Mutating a nanobody against a DUF1493 family protein

The target is a DUF1493 family protein: MSRISLATATPTTSLALVKFLHQRLGLSLSAAQGYLRRGAEGFFYSAKLFHNDHVQREQELRDILAFFNSAQVPLLIVETDPDEEWNGVAPEPLQDCTMPQEHLFNLLQAHEEGYQ

The starting nanobody, numbered sequentially along its chain: QVQLQESGGGLVQAGGSLRLSCAASGGIFEHANSAWFRQAPGKAREFAAGISGKDGSTDYEDSVKGRFTISRDNAKNTMYLQMNSLKPEDTAVYYCAAVEMYISELSDLLRLAKYWGKGTQVTVSS

Here is the predicted structure of the unmutated complex.
Amino acid sequence: MSRISLATATPTTSLALVKFLHQRLGLSLSAAQGYLRRGAEGFFYSAKLFHNDHVQREQELRDILAFFNSAQVPLLIVETDPDEEWNGVAPEPLQDCTMPQEHLFNLLQAHEEGYQ
Amino acid sequence: QVQLQESGGGLVQAGGSLRLSCAASGGIFEHANSAWFRQAPGKAREFAAGISGKDGSTDYEDSVKGRFTISRDNAKNTMYLQMNSLKPEDTAVYYCAAVEMYISELSDLLRLAKYWGKGTQVTVSS
Repeated sequence: MSRISLATATPTTSLALVKFLHQRLGLSLSAAQGYLRRGAEGFFYSAKLFHNDHVQREQELRDILAFFNSAQVPLLIVETDPDEEWNGVAPEPLQDCTMPQEHLFNLLQAHEEGYQ
Repeated sequence: QVQLQESGGGLVQAGGSLRLSCAASGGIFEHANSAWFRQAPGKAREFAAGISGKDGSTDYEDSVKGRFTISRDNAKNTMYLQMNSLKPEDTAVYYCAAVEMYISELSDLLRLAKYWGKGTQVTVSS
């Protein structure tokens, strides 16, 4: 079981992304804007994968991946131990904890197929 | 920067009640995921109760369910913990915590919270 945390790879000022984060995840408009402006230091989403609520988490992640891909805004995706303490600071070095979007998509696809 | 300040702790006899308050220096509780954690002497800090920023839904640790109630007053920028039927094992320092990030479980605030209060002591005598 892993924790997946999401930020934008670089600072962005996209109204469409602010509205998406507000509507899909319930973040306030000001919080969403603040996270997007901070780029790689502005993690706006964190969830444990493949837990009791995995259907909801998997769908959230697919929706985020699809919207950010369509907007051509790269995500920073960080995978950590669920028990790792952040204390407002992402784990270092990030290279050891990051994954490409395609890798996350493949993890979600493999898990869905494993239910069969 | 948002600052959190707890109050309402004290000494109470078993079976009694206390109401803890967590005041924020800004309007964070309307939108933030927030929770109360507690730390008994010699133990790790543990989740007691949380309230979701998205929809106001609540979650409780099993040992306090039915006895503790978390709530918030967004106009006062304050979160509360009503503690009824207190037991000696509820003796701990109680901390409030919050973050505006979307999270899947409120207990994850232990790892993810950006803002922490300094704590308020609750002591339950037998």

All structures and binding outcomes here are predictions from modelled complexes, not measurements.

Would you keep or drop a mutant that changes the binder's Leu112 to Pro? This leucine sits in the CDR3 loop, against the target's Arg3 and Trp86. Drop it; predicted binding suffers. The model finds no convincing placement for the binder, perhaps because proline restricts the backbone and offers less greasy surface. The starting design remains the parent, the best design so far.

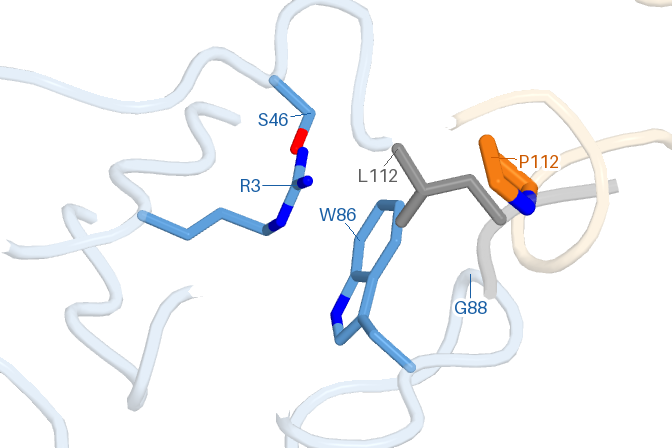
Leu112 to Pro near the target's Arg3, Ser46 and Trp86, with the old side chain gray, the new one orange and target residues blue. Each close-up shows one of several predicted models, with close polar atoms joined by dashes; the text counts only contacts that most of the models share.

Does changing Asp108 to Tyr along with Lys114 to Tyr help or hurt? In CDR3, Asp108 forms salt bridges with the target's Arg3 and Lys48, while Lys114 lies near its like-charged Arg38. It hurts badly in the prediction, and the complex becomes uncertain. Losing the salt bridges is a plausible cause, though the mutations cannot be judged separately.

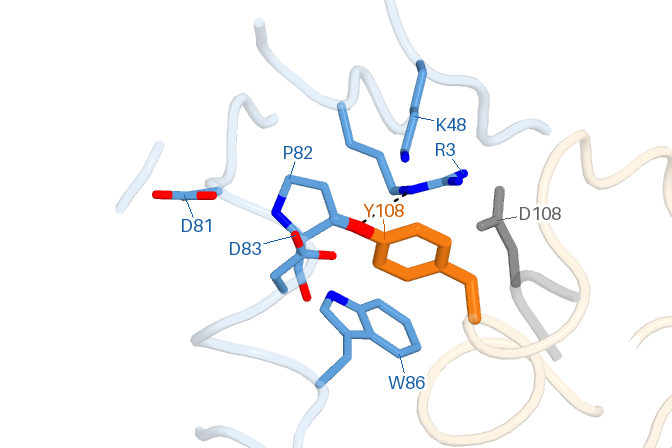
Asp108 to Tyr, with the target's Arg3, Lys48 and Trp86.

What happens to binding if we go with Ser104 to Tyr? This CDR3 serine hydrogen-bonds backbone to backbone with the target's Ser46, bonds to the backbone of its Lys48, and nestles against its Ala47 and Arg57. Predicted binding gets much weaker, with no dependable docking. A large ring probably cannot fit where the chains run so close.

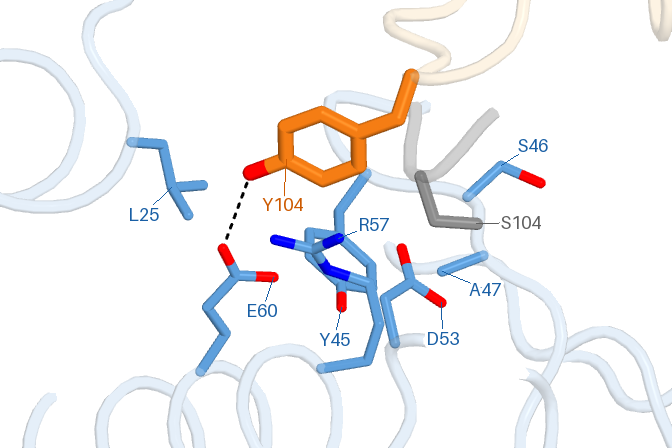
Ser104 to Tyr beside the target's Ser46, Ala47, Asp53 and Arg57.

Does Lys114 to Asp bring about stronger binding than the parent's? The lysine's notable neighbour is Arg38, a positive charge on a target helix. Yes, stronger binding is predicted. Asp114 hydrogen-bonds to the target's Tyr35, and the binder's Met101 now leans on that ring too. Reversing the charge likely relieves repulsion while supplying a hydrogen-bond acceptor. This mutant becomes the parent.

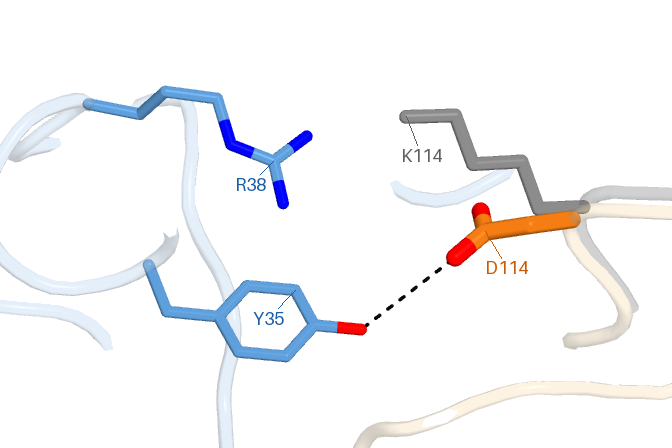
Lys114 to Asp, with the target's Tyr35 and Arg38.

What happens when the binder carries Tyr102 to Trp? This CDR3 tyrosine rests against the target's Leu25, Tyr45 and Glu60 and hydrogen-bonds to its Arg57 and Glu60, while the backbone pairs with the target strand at Phe44 and Ser46. Binding probably deteriorates sharply, and the model cannot settle on a complex. Tryptophan may be too bulky for this pocket.

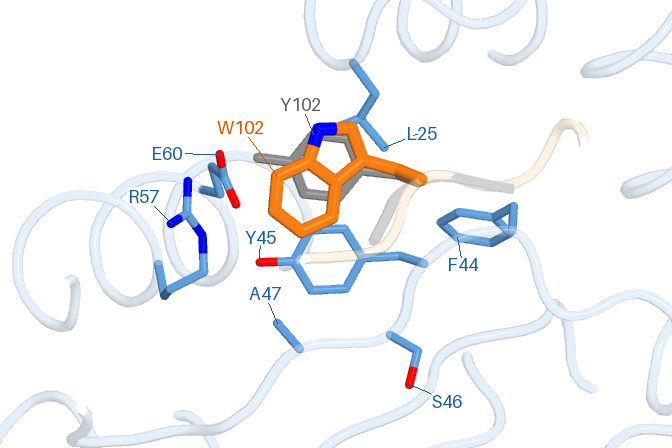
Tyr102 to Trp among the target's Leu25, Tyr45, Arg57 and Glu60.

True or false: Arg111 to Val weakens binding? Though close to the target's positive Arg3, this CDR3 arginine lies along its Asp83 and Glu85, hydrogen-bonds to the Asp83 backbone, and pairs its own backbone with the target's Trp86. True, the mutant is predicted to be weaker. Valine keeps only the Glu85 contact, and the binder's Glu100 loses touch with the target's Tyr35. A long, positive side chain seems better suited to this acidic stretch.

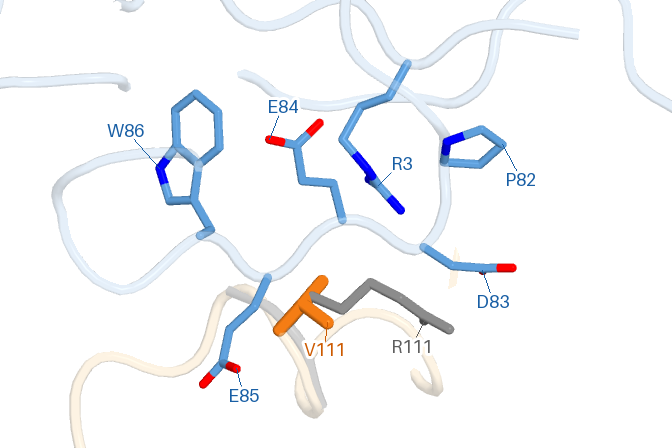
Arg111 to Val near the target's Arg3, Asp83, Glu85 and Trp86.

Would you keep a mutant combining Ile103 to Tyr with Ser104 to Ala? In CDR3, Ile103 only grazes the target's Ser46, while Ser104 hugs the target strand from Ser46 to Lys48. Drop it; predicted binding suffers greatly, and no reliable arrangement emerges. Either the added ring or the lost hydroxyl could disturb the strand pairing, and this mutant cannot tell us which.

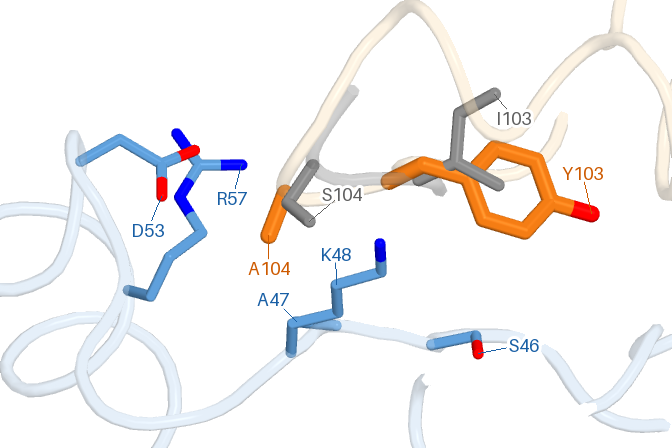
Ile103 to Tyr and Ser104 to Ala, with the target's Ser46, Ala47, Lys48 and Arg57.

Does Leu112 to Asn help or hurt? In this parent, the leucine sits against the target's Trp86 and shares a backbone hydrogen bond with it. It hurts, according to the model. Asparagine loses that bond and merely brushes the target's Arg3, Ser46 and Trp86. Together with the proline result, this suggests the spot needs a sizeable hydrophobic side chain.

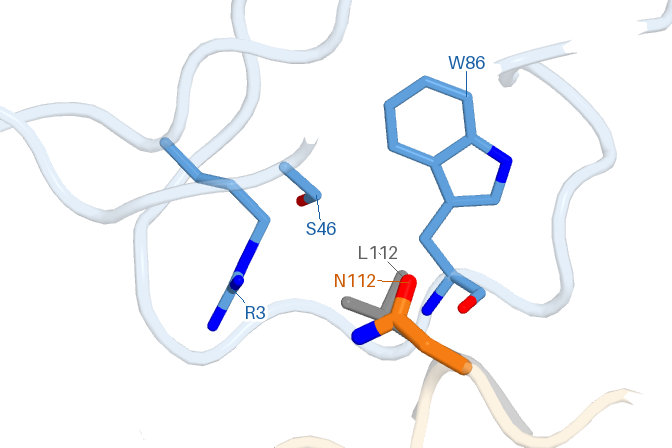
Leu112 to Asn beside the target's Arg3, Ser46 and Trp86.

What happens if we go with Tyr102 to Asn plus Glu105 to His? Tyr102 occupies the pocket by the target's Tyr45, Arg57 and Glu60, and Glu105, further along CDR3, forms a salt bridge with the target's Lys48 and a hydrogen bond with its His51. Computed binding gets far weaker, leaving the binder's position in doubt. The mutant gives up both a ring and a negative charge, and either loss could be responsible.

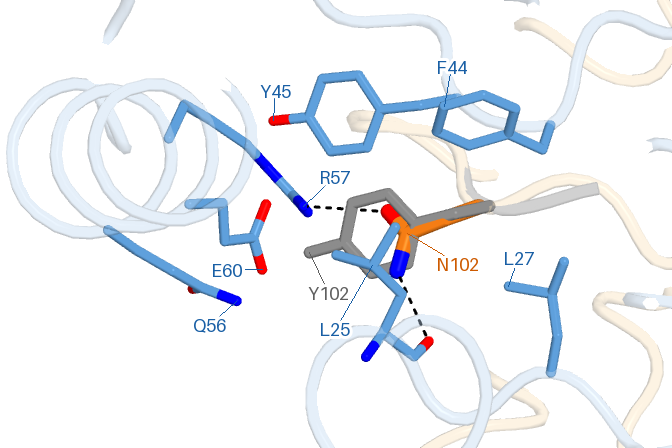
Tyr102 to Asn among the target's Leu25, Tyr45, Arg57 and Glu60.

Does Glu100 to Asp give stronger binding than the parent's? This CDR3 glutamate lies against Ala31 and Tyr35 on a target helix. No, predicted binding weakens drastically, and there is no trustworthy complex to inspect. The shorter side chain might put its charge in an awkward place, but the contacts do not explain so large an effect.

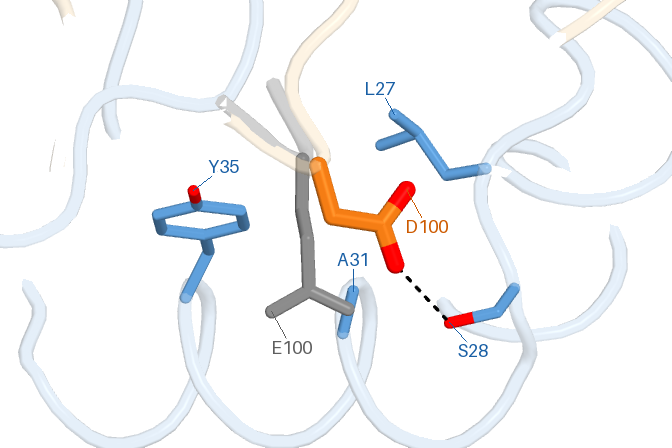
Glu100 to Asp, with the target's Ser28, Ala31 and Tyr35.

What happens when the binder carries Tyr102 to Phe and Ser104 to Asn? The tyrosine hydrogen-bonds to the target's Arg57 and Glu60, and the serine sits against its Ala47 and Arg57. Binding probably improves. Phe102 gives up those hydrogen bonds but keeps the backbone pairing, and its ring touches the target's Leu25, Tyr45, Arg57 and Glu60. Asn104 loses the backbone bond to the target's Ser46 but gains a hydrogen bond to its Asp53. The tyrosine hydroxyl appears dispensable, and a compact amide seems to fit at 104 where a ring did not. The credit belongs to the pair, and both pass into the new parent.

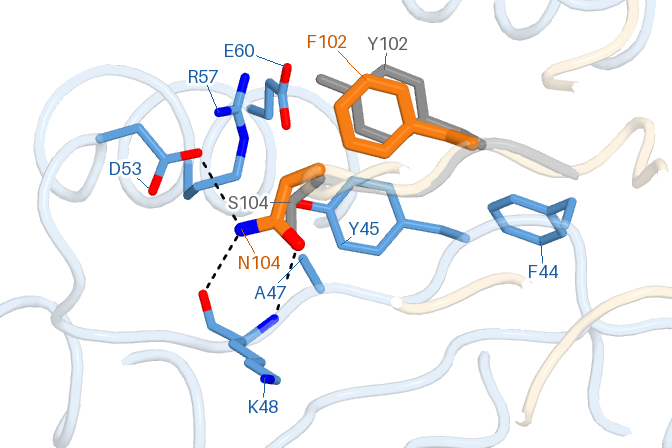
Tyr102 to Phe and Ser104 to Asn, with the target's Tyr45, Lys48, Asp53, Arg57 and Glu60.

True or false: Glu100 to Leu with Asn104 to Ser makes a weaker binder? Glu100 touches the target's Ala31 and Tyr35, and Asn104 reaches its Asp53 and Arg57. True, modelled binding is weaker. Leu100 keeps the glutamate's contacts. Ser104 recovers the backbone bond to the target's Ser46 but lets go of Asp53 and Arg57. Elsewhere, the binder's Glu105 gains a bond to the target's His51, while Phe102 slips from the target's Arg57 and Asp114 from its Tyr35. These losses may outweigh the gains, though neither mutation is isolated.

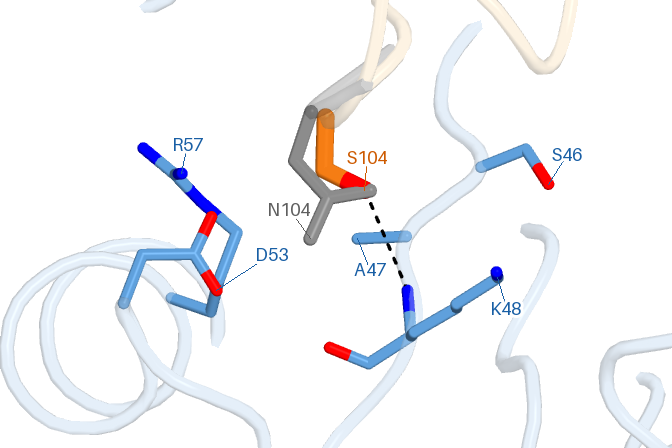
Asn104 to Ser beside the target's Ser46, Lys48, Asp53 and Arg57.

Would you keep or drop Leu112 to Phe? The leucine now contacts the target's Ser46 and Trp86. Keep it; predicted binding improves, making this the parent. The ring trades Trp86 for the target's Phe43 while staying against Ser46. New hydrogen bonds join the binder's Glu100, Asn104 and Glu105 to the target's Ser28, Ser46 and His51, respectively, although the binder's His31 in CDR1 parts from Ser28. A larger hydrophobic group likely fills space that proline and asparagine could not, helping seat the loop.

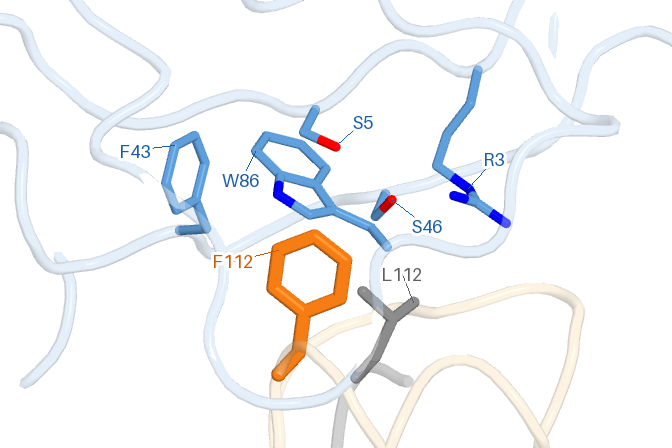
Leu112 to Phe among the target's Arg3, Phe43, Ser46 and Trp86.

Does Phe102 to Leu help or hurt? The ring lies against the target's Tyr45, Arg57 and Glu60. It hurts predicted binding, so the ring stays. Leucine preserves the backbone pairing and touches the target's Leu25 and Tyr45, but loses Arg57 and Glu60. The binder's Lys54 in CDR2 also ends up near the target's like-charged Arg57. With tryptophan faring poorly too, the pocket seems sized for a single aromatic ring.

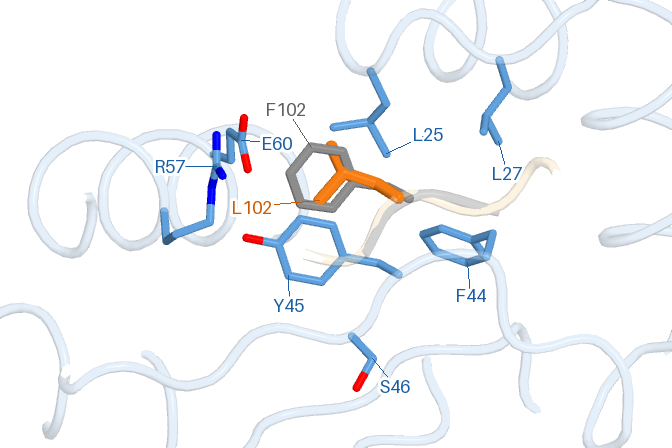
Phe102 to Leu, with the target's Leu25, Tyr45, Arg57 and Glu60.

What happens if we go with Glu105 to Asp? The glutamate rests against the target's Lys48 and His51, with a salt bridge to the former and a hydrogen bond to the latter. Binding improves in the prediction. Aspartate drops the hydrogen bond but keeps both neighbours and the salt bridge. The binder's Arg111 gains a salt bridge with the target's Glu85, and Phe112 meets the target's Arg3. The shorter acid may let the loop settle more snugly, and the mutation is kept.

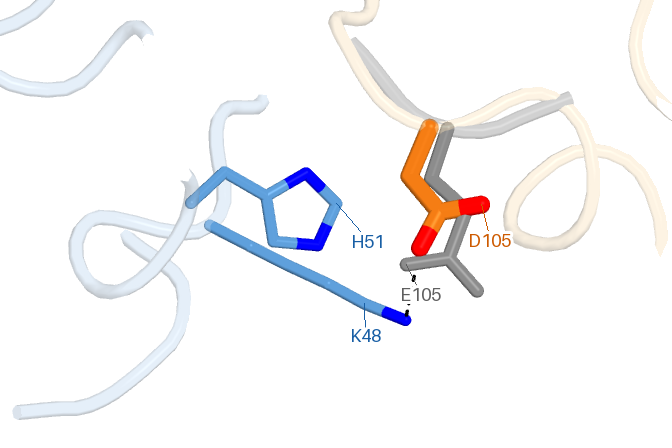
Glu105 to Asp beside the target's Lys48 and His51.

That mutant is the best design overall, with a confidently modelled interface and far better predicted binding than the start. It carries Tyr102 to Phe, Ser104 to Asn, Glu105 to Asp, Leu112 to Phe and Lys114 to Asp: QVQLQESGGGLVQAGGSLRLSCAASGGIFEHANSAWFRQAPGKAREFAAGISGKDGSTDYEDSVKGRFTISRDNAKNTMYLQMNSLKPEDTAVYYCAAVEMFINDLSDLLRFADYWGKGTQVTVSS

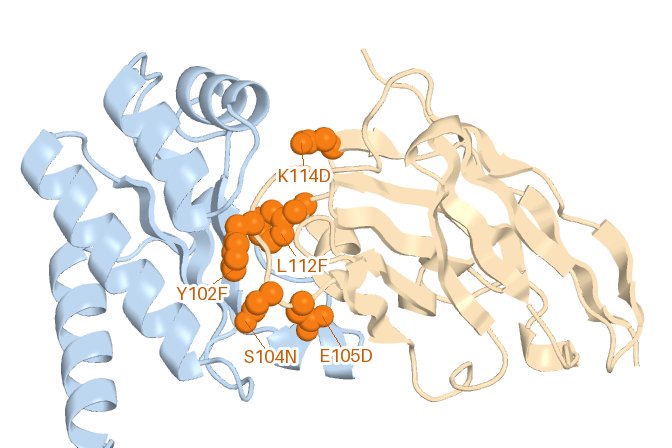
The whole final complex, with the target pale blue, the binder pale orange and the side chains that differ from the start as orange spheres.

The predictions favor a CDR3 that pairs its backbone with the target strand at Phe44 and Ser46. Around that pairing, the binder's Met101 covers the target's Tyr35 and Phe43 through Ser46, a single aromatic ring at 102 sits against the target's Tyr45, Arg57 and Glu60, and a compact asparagine at 104 reaches its Asp53. A large hydrophobic side chain is preferred at 112, where phenylalanine ends up touching the target's Arg3, Ser5, Phe43, Ser46 and Leu94.

The predictions also favor complementary charges: binder aspartates at 105 for the target's Lys48, at 108 for its Arg3 and Lys48, and at 114 for its Arg38 and Tyr35, plus arginine at 111 for its Glu85. Glutamate is the safest choice tried at 100. On the binder, the models argue against aspartate at 100, tryptophan or leucine at 102, tyrosine at 104, valine at 111, proline or asparagine at 112, and a positive charge at 114.